Substitutions in a minibinder against a putative adenylate kinase

The starting design was a 65-residue minibinder that rested its third and fourth helices against a putative adenylate kinase from Saccharolobus islandicus and ran its tail along one of the target's strands. Every structure and binding effect described here was computed, not measured.

The target sequence: MIIIVTGTPGVGKTVASKKLSEALNLNYLSLSQFVIENKLYTEYDELRQSYIIDEDKVKEELEKIISTSHLVIETIYPSLVSTADLVVVLRKNPFSLYNELKGRGWADIKVAENVEAEILGVISQEAREAFKDKVCEVDTTEMSTEQILNKILNKQCDGPIEWLVDTKVQRFLEELDKIISSYENDI

The starting binder: SKLEEDARRADSKTADELIEILKIHVPPDEFNEVYNRLKGTPNLAKVLAIFLRTYARYKAIPLNQ

Predicted starting complex, target first:
Amino acid sequence: MIIIVTGTPGVGKTVASKKLSEALNLNYLSLSQFVIENKLYTEYDELRQSYIIDEDKVKEELEKIISTSHLVIETIYPSLVSTADLVVVLRKNPFSLYNELKGRGWADIKVAENVEAEILGVISQEAREAFKDKVCEVDTTEMSTEQILNKILNKQCDGPIEWLVDTKVQRFLEELDKIISSYENDI
Amino acid sequence: SKLEEDARRADSKTADELIEILKIHVPPDEFNEVYNRLKGTPNLAKVLAIFLRTYARYKAIPLNQ
Repeated sequence: MIIIVTGTPGVGKTVASKKLSEALNLNYLSLSQFVIENKLYTEYDELRQSYIIDEDKVKEELEKIISTSHLVIETIYPSLVSTADLVVVLRKNPFSLYNELKGRGWADIKVAENVEAEILGVISQEAREAFKDKVCEVDTTEMSTEQILNKILNKQCDGPIEWLVDTKVQRFLEELDKIISSYENDI
Repeated sequence: SKLEEDARRADSKTADELIEILKIHVPPDEFNEVYNRLKGTPNLAKVLAIFLRTYARYKAIPLNQ
């Protein structure tokens, strides 16, 4: 059994993944940790203080584990995983997500890029393209980890979440884009 | 990459031009769902340009988004 838990940073993937793996008696795998430990990256982005994942190497090495193990896989890149029985996409209100990531002390550009990705539903769309009807979206806004876990275990999915129906979110998207553009123009 | 080049120039493009660019880079089923989500926004050209840049950054697969 392979379960993917995905979403932008700040939606609570790590705690939810670990509790889900415990509740179902599955092993836990952090894809980001797997990449670091096995050096599955190509270069380093100084602006964002992040390595760039080597997609082909990750897929190759991850397949060796998936073929012999039952896992909860935490990742922001669900399409790097060849198969899953369930794909949980955690979502969070963009204003709440912004505050969460700023509270972590992340650089403004990194915060803005991740909140943009949540608004535009990039991860949700990738999950639905790769896994179709196996996707369960869960809105985590103002929810405890226990409430989130209960929704996952009972398949109480919130369906596709569309933040852009809110005009305040549309204006926020343009503000975030200005932040990102100011950094890219300085480079 | 072609995707990164197109993303850098996105603000100079019309909505129709951005639709054609996105069709090149985004798988057909994914593009149709994305377009259906975005076509209702007031400033479609701006939102499509932002989407193209966000998509390009995501497809570059940074470890710590």

The binder's fourth helix set Thr54 and Tyr58 against a largely hydrophobic patch, with basic side chains meeting the acidic surface nearby. In what follows, substituted residues belong to the binder, and the partners they touch belong to the target.

The first candidate changed threonine 54 to glutamine, asparagine 64 to glutamine and glutamine 65 to serine. Thr54 had hydrogen-bonded to Glu116, Asn64 to Ser50 and Lys110, and Gln65 to Tyr77 and Asn114. Computed binding went down. The binder shifted, Gln64 reached Asp45 and Ser65 paired with Tyr51, apparently too little to repay losses such as the Glu116 bond.

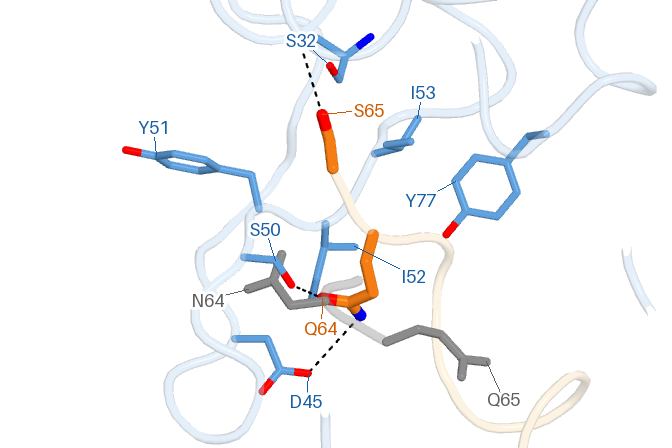
Glutamine 65 to serine and asparagine 64 to glutamine, with old side chains gray, new ones orange, and target residues including Asp45, Tyr51 and Tyr77 blue. The close-ups each come from a single predicted structure, whose polar contacts are dashed; only those that persist from model to model count as bonds in the text.

Next came aspartate 29 to arginine, glutamate 30 to glutamine and arginine 37 to histidine. Asp29 had lacked a lasting partner, Glu30 had touched Gln125 and Glu129, and Arg37 had bonded to Leu120, Gln125 and Glu162. The predicted effect was strongly negative. In an altered pose, His37 merely leaned on Glu162 and Val165, perhaps too short to maintain that network.

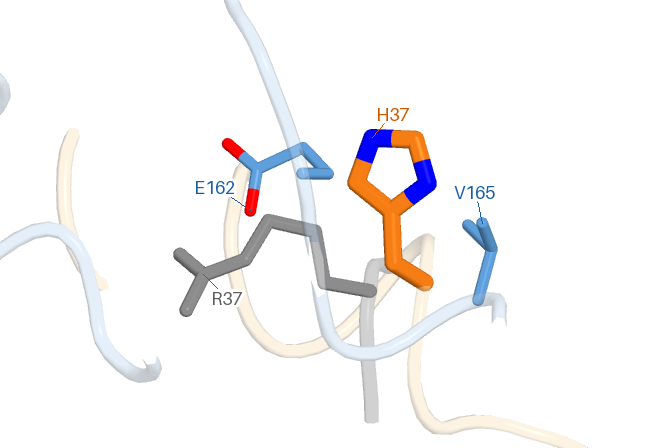
Arginine 37 to histidine, with target Glu162 and Val165.

Another candidate combined glutamate 30 to threonine, tyrosine 58 to methionine and proline 62 to valine. Glu30 had lain against Glu129, Tyr58 had hydrogen-bonded to Ile76 and Glu126, and Pro62's backbone to Tyr77. It came out behind in the prediction. Thr30 bonded to Glu129 and Val62 to Tyr51, but Met58, though still against Val122 and Ile123, may have fitted less well than a ring.

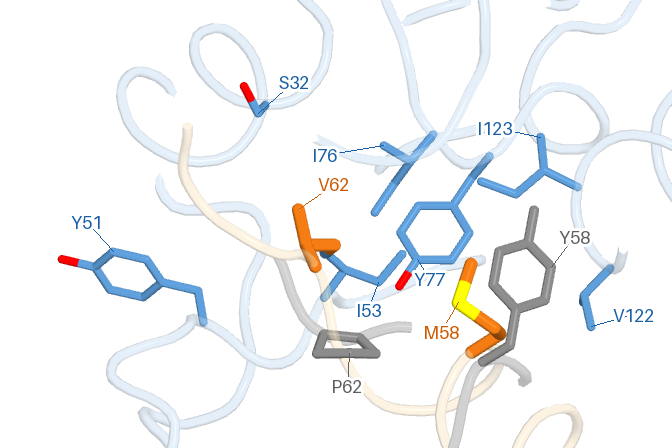
Tyrosine 58 to methionine and proline 62 to valine, with target Tyr51, Tyr77 and Val122.

Arginine 9 to lysine, away from the interface, accompanied glutamate 33 to phenylalanine and tyrosine 58 to phenylalanine. Glu33 had bonded to Gln125, and Tyr58 to Ile76 and Glu126. Computed binding fell sharply. The binder moved, with Phe33 against Gln125, Arg128 and Pro160, and Phe58 against Ala117 and Val122. Losing polar anchors on both helices possibly unseated it.

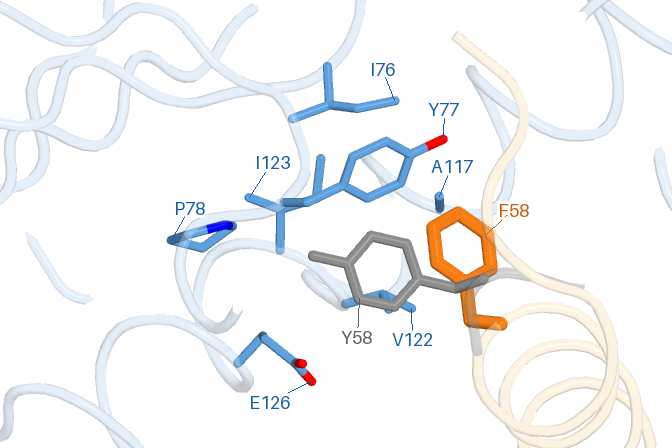
Tyrosine 58 to phenylalanine, with target Ala117, Val122 and Glu126.

Then came arginine 57 to lysine, alanine 60 to phenylalanine and asparagine 64 to glutamine. Arg57 had formed salt bridges with Glu113, Glu116 and Glu184, Ala60 had grazed Ile52, and Asn64 had held Ser50 and Lys110. This candidate was predicted to bind far more weakly. Lys57 lost Glu116, Gln64 moved to Asn114, and Phe60 found no stable partner, so its bulk may have been a burden.

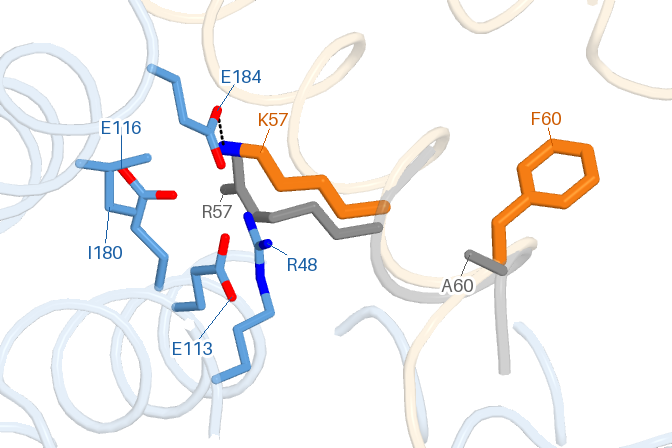
Arginine 57 to lysine and alanine 60 to phenylalanine, with target Glu113, Glu116 and Glu184.

Glutamate 30 to tyrosine and glutamate 33 to lysine replaced two neighbours of Gln125, while tyrosine 58 to methionine replaced the ring bonded to Glu126. The prediction put this far behind. The binder repositioned, Tyr30 bonded to Leu120, Lys33 met Glu162, and Met58 made only nonpolar contacts, again suggesting a cost to disturbing both helices.

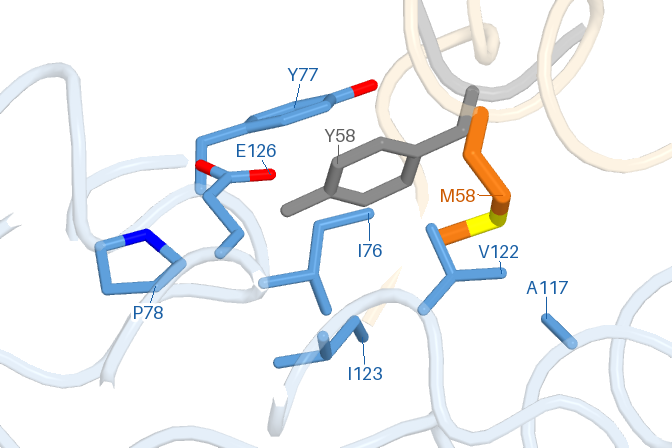
Tyrosine 58 to methionine, with target Ala117, Val122 and Ile123.

Glutamate 33 to arginine, threonine 54 to methionine and tyrosine 58 to phenylalanine changed residues bonded to Gln125, Glu116 and Glu126, respectively. Computed binding dropped steeply. Arg33 paired with Glu129, Met54 kept its packing without the hydrogen bond, and Phe58 ended up at Ile52. Displacing that ring from its hydrophobic patch probably contributed.

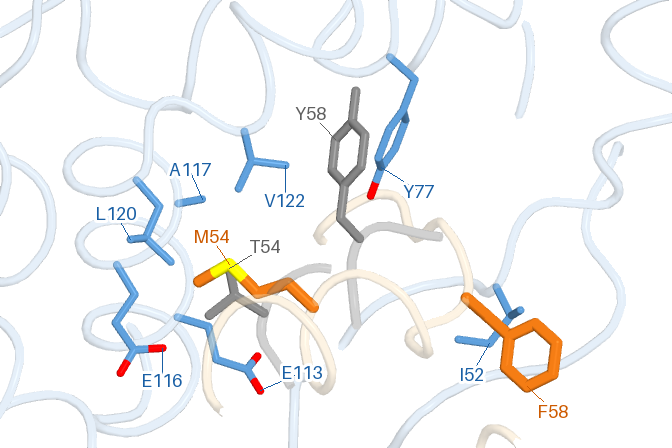
Threonine 54 to methionine and tyrosine 58 to phenylalanine, with target Ile52, Glu116 and Leu120.

The next candidate carried valine 34 to histidine, isoleucine 61 to leucine and glutamine 65 to tyrosine. Val34 had touched Gln125, Ile61 had paired backbones with Ile53, and Gln65 had bonded to Tyr77 and Asn114. Computed binding went up, and this became the baseline. His34 and Leu61 kept similar partners and Tyr65 rested on Ile76, leaving the gain without a clear explanation.

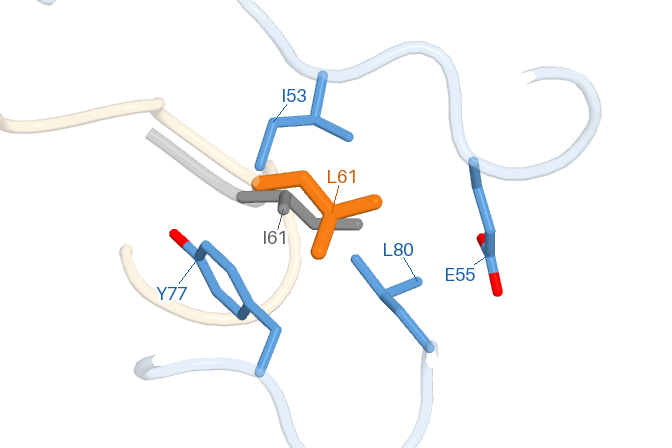
Isoleucine 61 to leucine, with target Ile53, Glu55 and Tyr77.

On that background came arginine 37 to asparagine, leucine 61 to arginine and tyrosine 65 to glutamine, at positions touching Glu162, Glu55 and Ile76, respectively. Predicted binding was essentially unchanged. Asn37 hydrogen-bonded to Glu162, and Arg61's new salt bridges to Glu55 and Glu126 may have offset the one lost with Arg37.

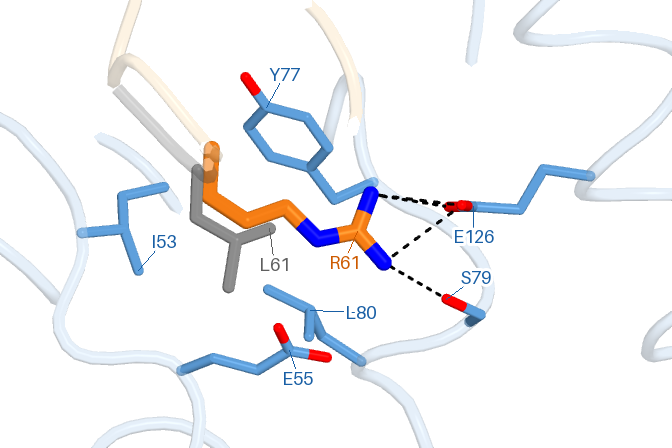
Leucine 61 to arginine, with target Glu55, Ser79 and Glu126.

Glutamate 30 to histidine and histidine 34 to valine, both beside Gln125, were joined by asparagine 43 to aspartate, at the edge of Glu174. The predicted effect was negative. His30 bonded to Leu120's backbone in a shifted pose, but Val34 and Asp43 made little contact, hinting that His34 had been useful.

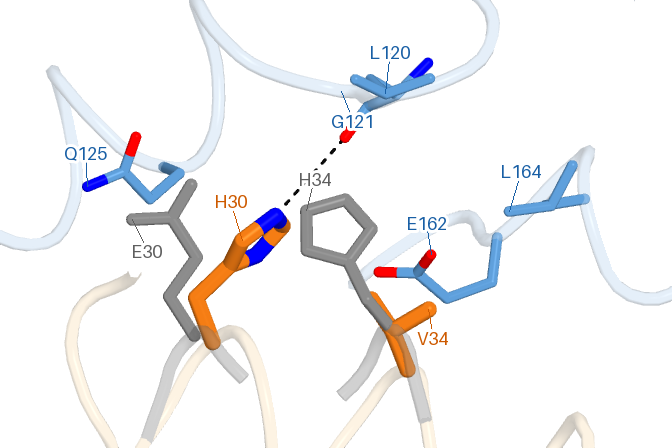
Glutamate 30 to histidine and histidine 34 to valine, with target Leu120, Gln125 and Glu162.

Glutamate 30 to histidine appeared again, with arginine 37 to asparagine and arginine 53 to lysine. Glu30 had touched Gln125, and the arginines had bridged to Glu162 and Asp177. The candidate was predicted to bind more weakly. His30 reached Leu120 and Lys53 retained Asp177, so the changed pose or the uncompensated loss of the Glu162 bridge seemed likelier causes.

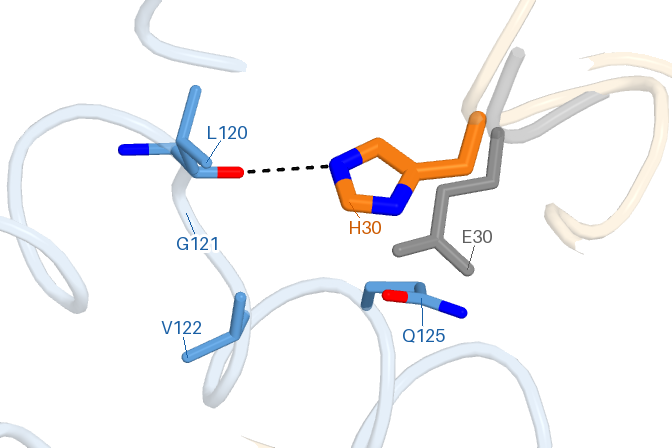
Glutamate 30 to histidine, with target Leu120 and Gln125.

Arginine 37 to asparagine was then combined with proline 62 to glycine and tyrosine 65 to glutamine, where the respective partners had included Glu162, Tyr77 and Ile76. Computed binding declined. Asn37 traded a salt bridge for a hydrogen bond, and Gln65 reached Ser32 and Lys110. Gly62 kept its Tyr77 bond but may have loosened the tail.

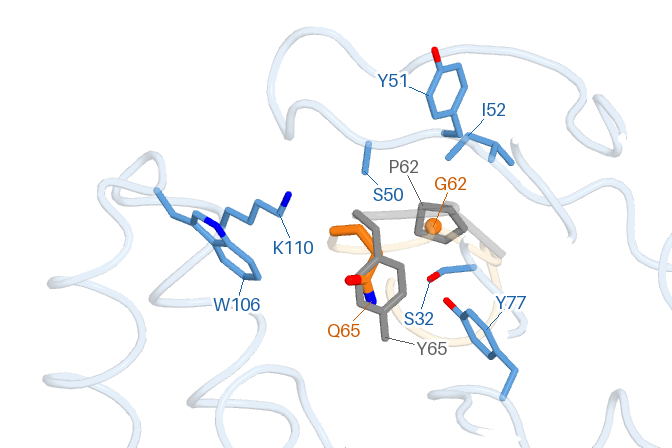
Tyrosine 65 to glutamine and proline 62 to glycine, with target Ser32, Tyr77 and Lys110.

Asparagine 43 to alanine, tyrosine 58 to phenylalanine and tyrosine 65 to glutamine followed. Asn43 had brushed Glu174, and both tyrosines had contacted Ile76. The prediction came out about level, and the baseline stayed. Phe58 remained against Tyr77, Val122 and Ile123, suggesting that the hydroxyl was dispensable while the ring stayed seated.

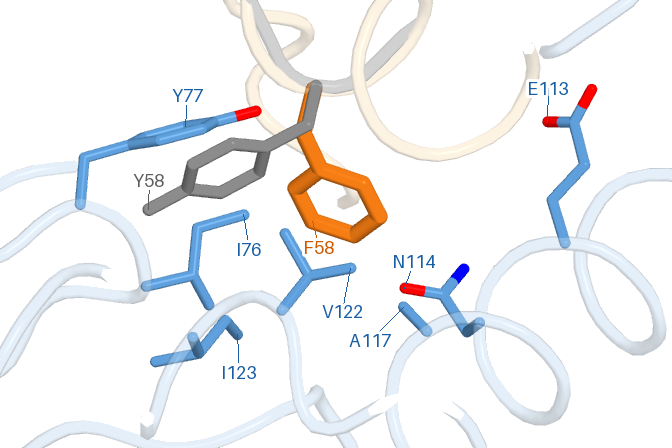
Tyrosine 58 to phenylalanine, with target Tyr77, Val122 and Ile123.

Another candidate took histidine 34 to isoleucine, isoleucine 50 to asparagine and proline 62 to aspartate. His34 had touched Gln125, Ile50 had covered Leu173 and Asp177, and Pro62 had bonded to Tyr77. It fell behind in the prediction. Ile34 kept its partner, but polar Asn50 lost Leu173 and Asp62 approached the like-charged Asp45, both plausible penalties.

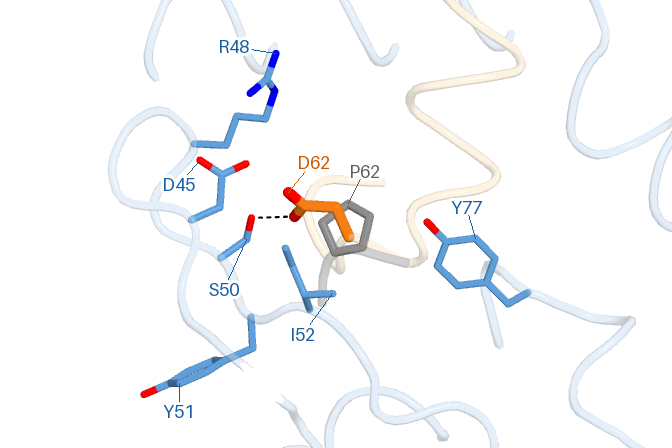
Proline 62 to aspartate, with target Asp45, Ser50 and Tyr77.

Next were glutamate 30 to histidine, valine 47 to leucine and tyrosine 65 to glutamine. Glu30 had rested on Gln125, Val47 had scarcely reached Leu173, and Tyr65 had touched Ile76. Predicted to bind more tightly, this became the baseline. His30 bonded to Leu120, Leu47 met Glu174, and Gln65 regained Tyr77 and Asn114. Leucine's longer reach may have helped, though it was never tested alone.

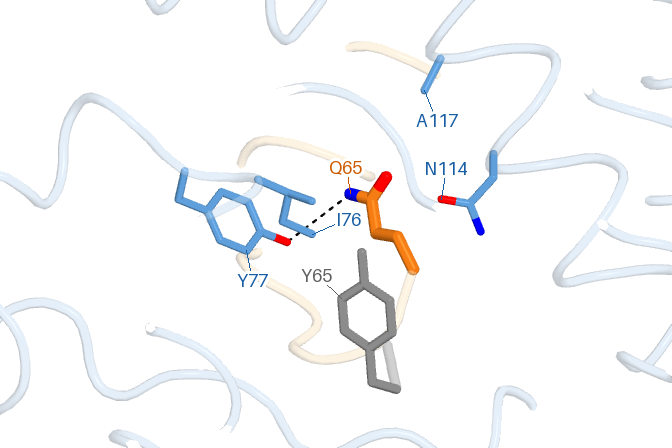
Tyrosine 65 to glutamine, with target Ile76, Tyr77 and Asn114.

Threonine 41 to serine, asparagine 43 to aspartate and arginine 53 to lysine came next. Thr41 had skimmed Gln170, Asn43 now bonded to Glu174, and Arg53 had bridged to Asp177. The predicted effect was slightly positive, and all three substitutions were kept. Ser41 and Lys53 preserved their contacts while Asp43 faced a like charge, so the contacts offered no obvious reason.

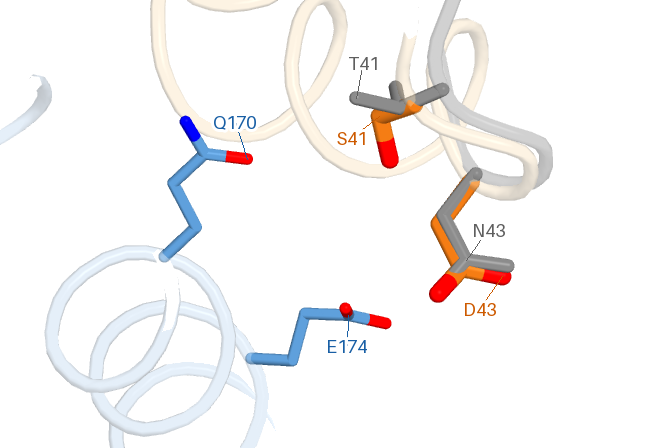
Asparagine 43 to aspartate and threonine 41 to serine, with target Gln170 and Glu174.

Leucine 38 to isoleucine accompanied arginine 57 to asparagine and proline 62 to phenylalanine. Leu38 had touched Leu164 and Gln170, Arg57 had bridged to Glu113 and Glu116, and Pro62 had bonded to Tyr77. Computed binding hardly moved, leaving the baseline in place. Phe62 spread across Asp45, Arg48, Ser50 and Ile52, perhaps compensating as Asn57 exchanged those bridges for a hydrogen bond to Arg48.

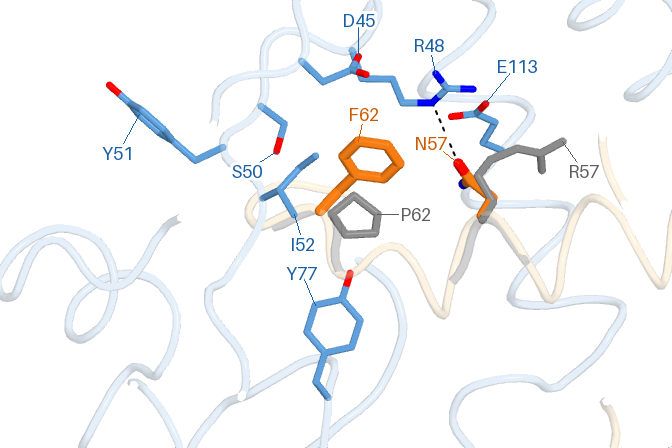
Proline 62 to phenylalanine and arginine 57 to asparagine, with target Arg48, Ile52 and Glu113.

The best design therefore differed from the start by His30, His34, Ser41, Asp43, Leu47, Lys53 and Leu61. It was predicted to bind far more tightly, with a confidently modelled interface.

Its sequence: SKLEEDARRADSKTADELIEILKIHVPPDHFNEHYNRLKGSPDLAKLLAIFLKTYARYKALPLNQ

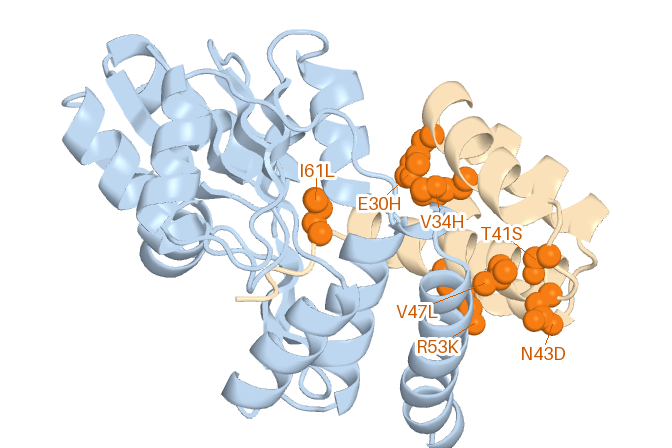
The whole complex, with the target pale blue, the binder pale orange and side chains that differ from the start as orange spheres.

The predictions favored an aromatic ring at binder position 58 against target Tyr77, Val122 and Ile123, a small hydrogen-bonding threonine at 54 beside target Glu116, and aliphatic residues at 47 and 50 over target Leu173. Around these, they favored positive charge at binder positions 37, 46 and 53, facing target Glu162 and Asp177, and histidines at 30 and 34 reaching target Leu120's backbone. The binder's Leu61 and Leu63 held the tail along the target strand.

Losing the binder's Arg37 or Arg57 was tolerated only alongside new tail contacts. Although grouped substitutions made individual blame uncertain, the predictions argued against changing binder Glu33 and Tyr58 together, enlarging position 54, putting a polar residue at 50, or placing glycine or an acid at 62.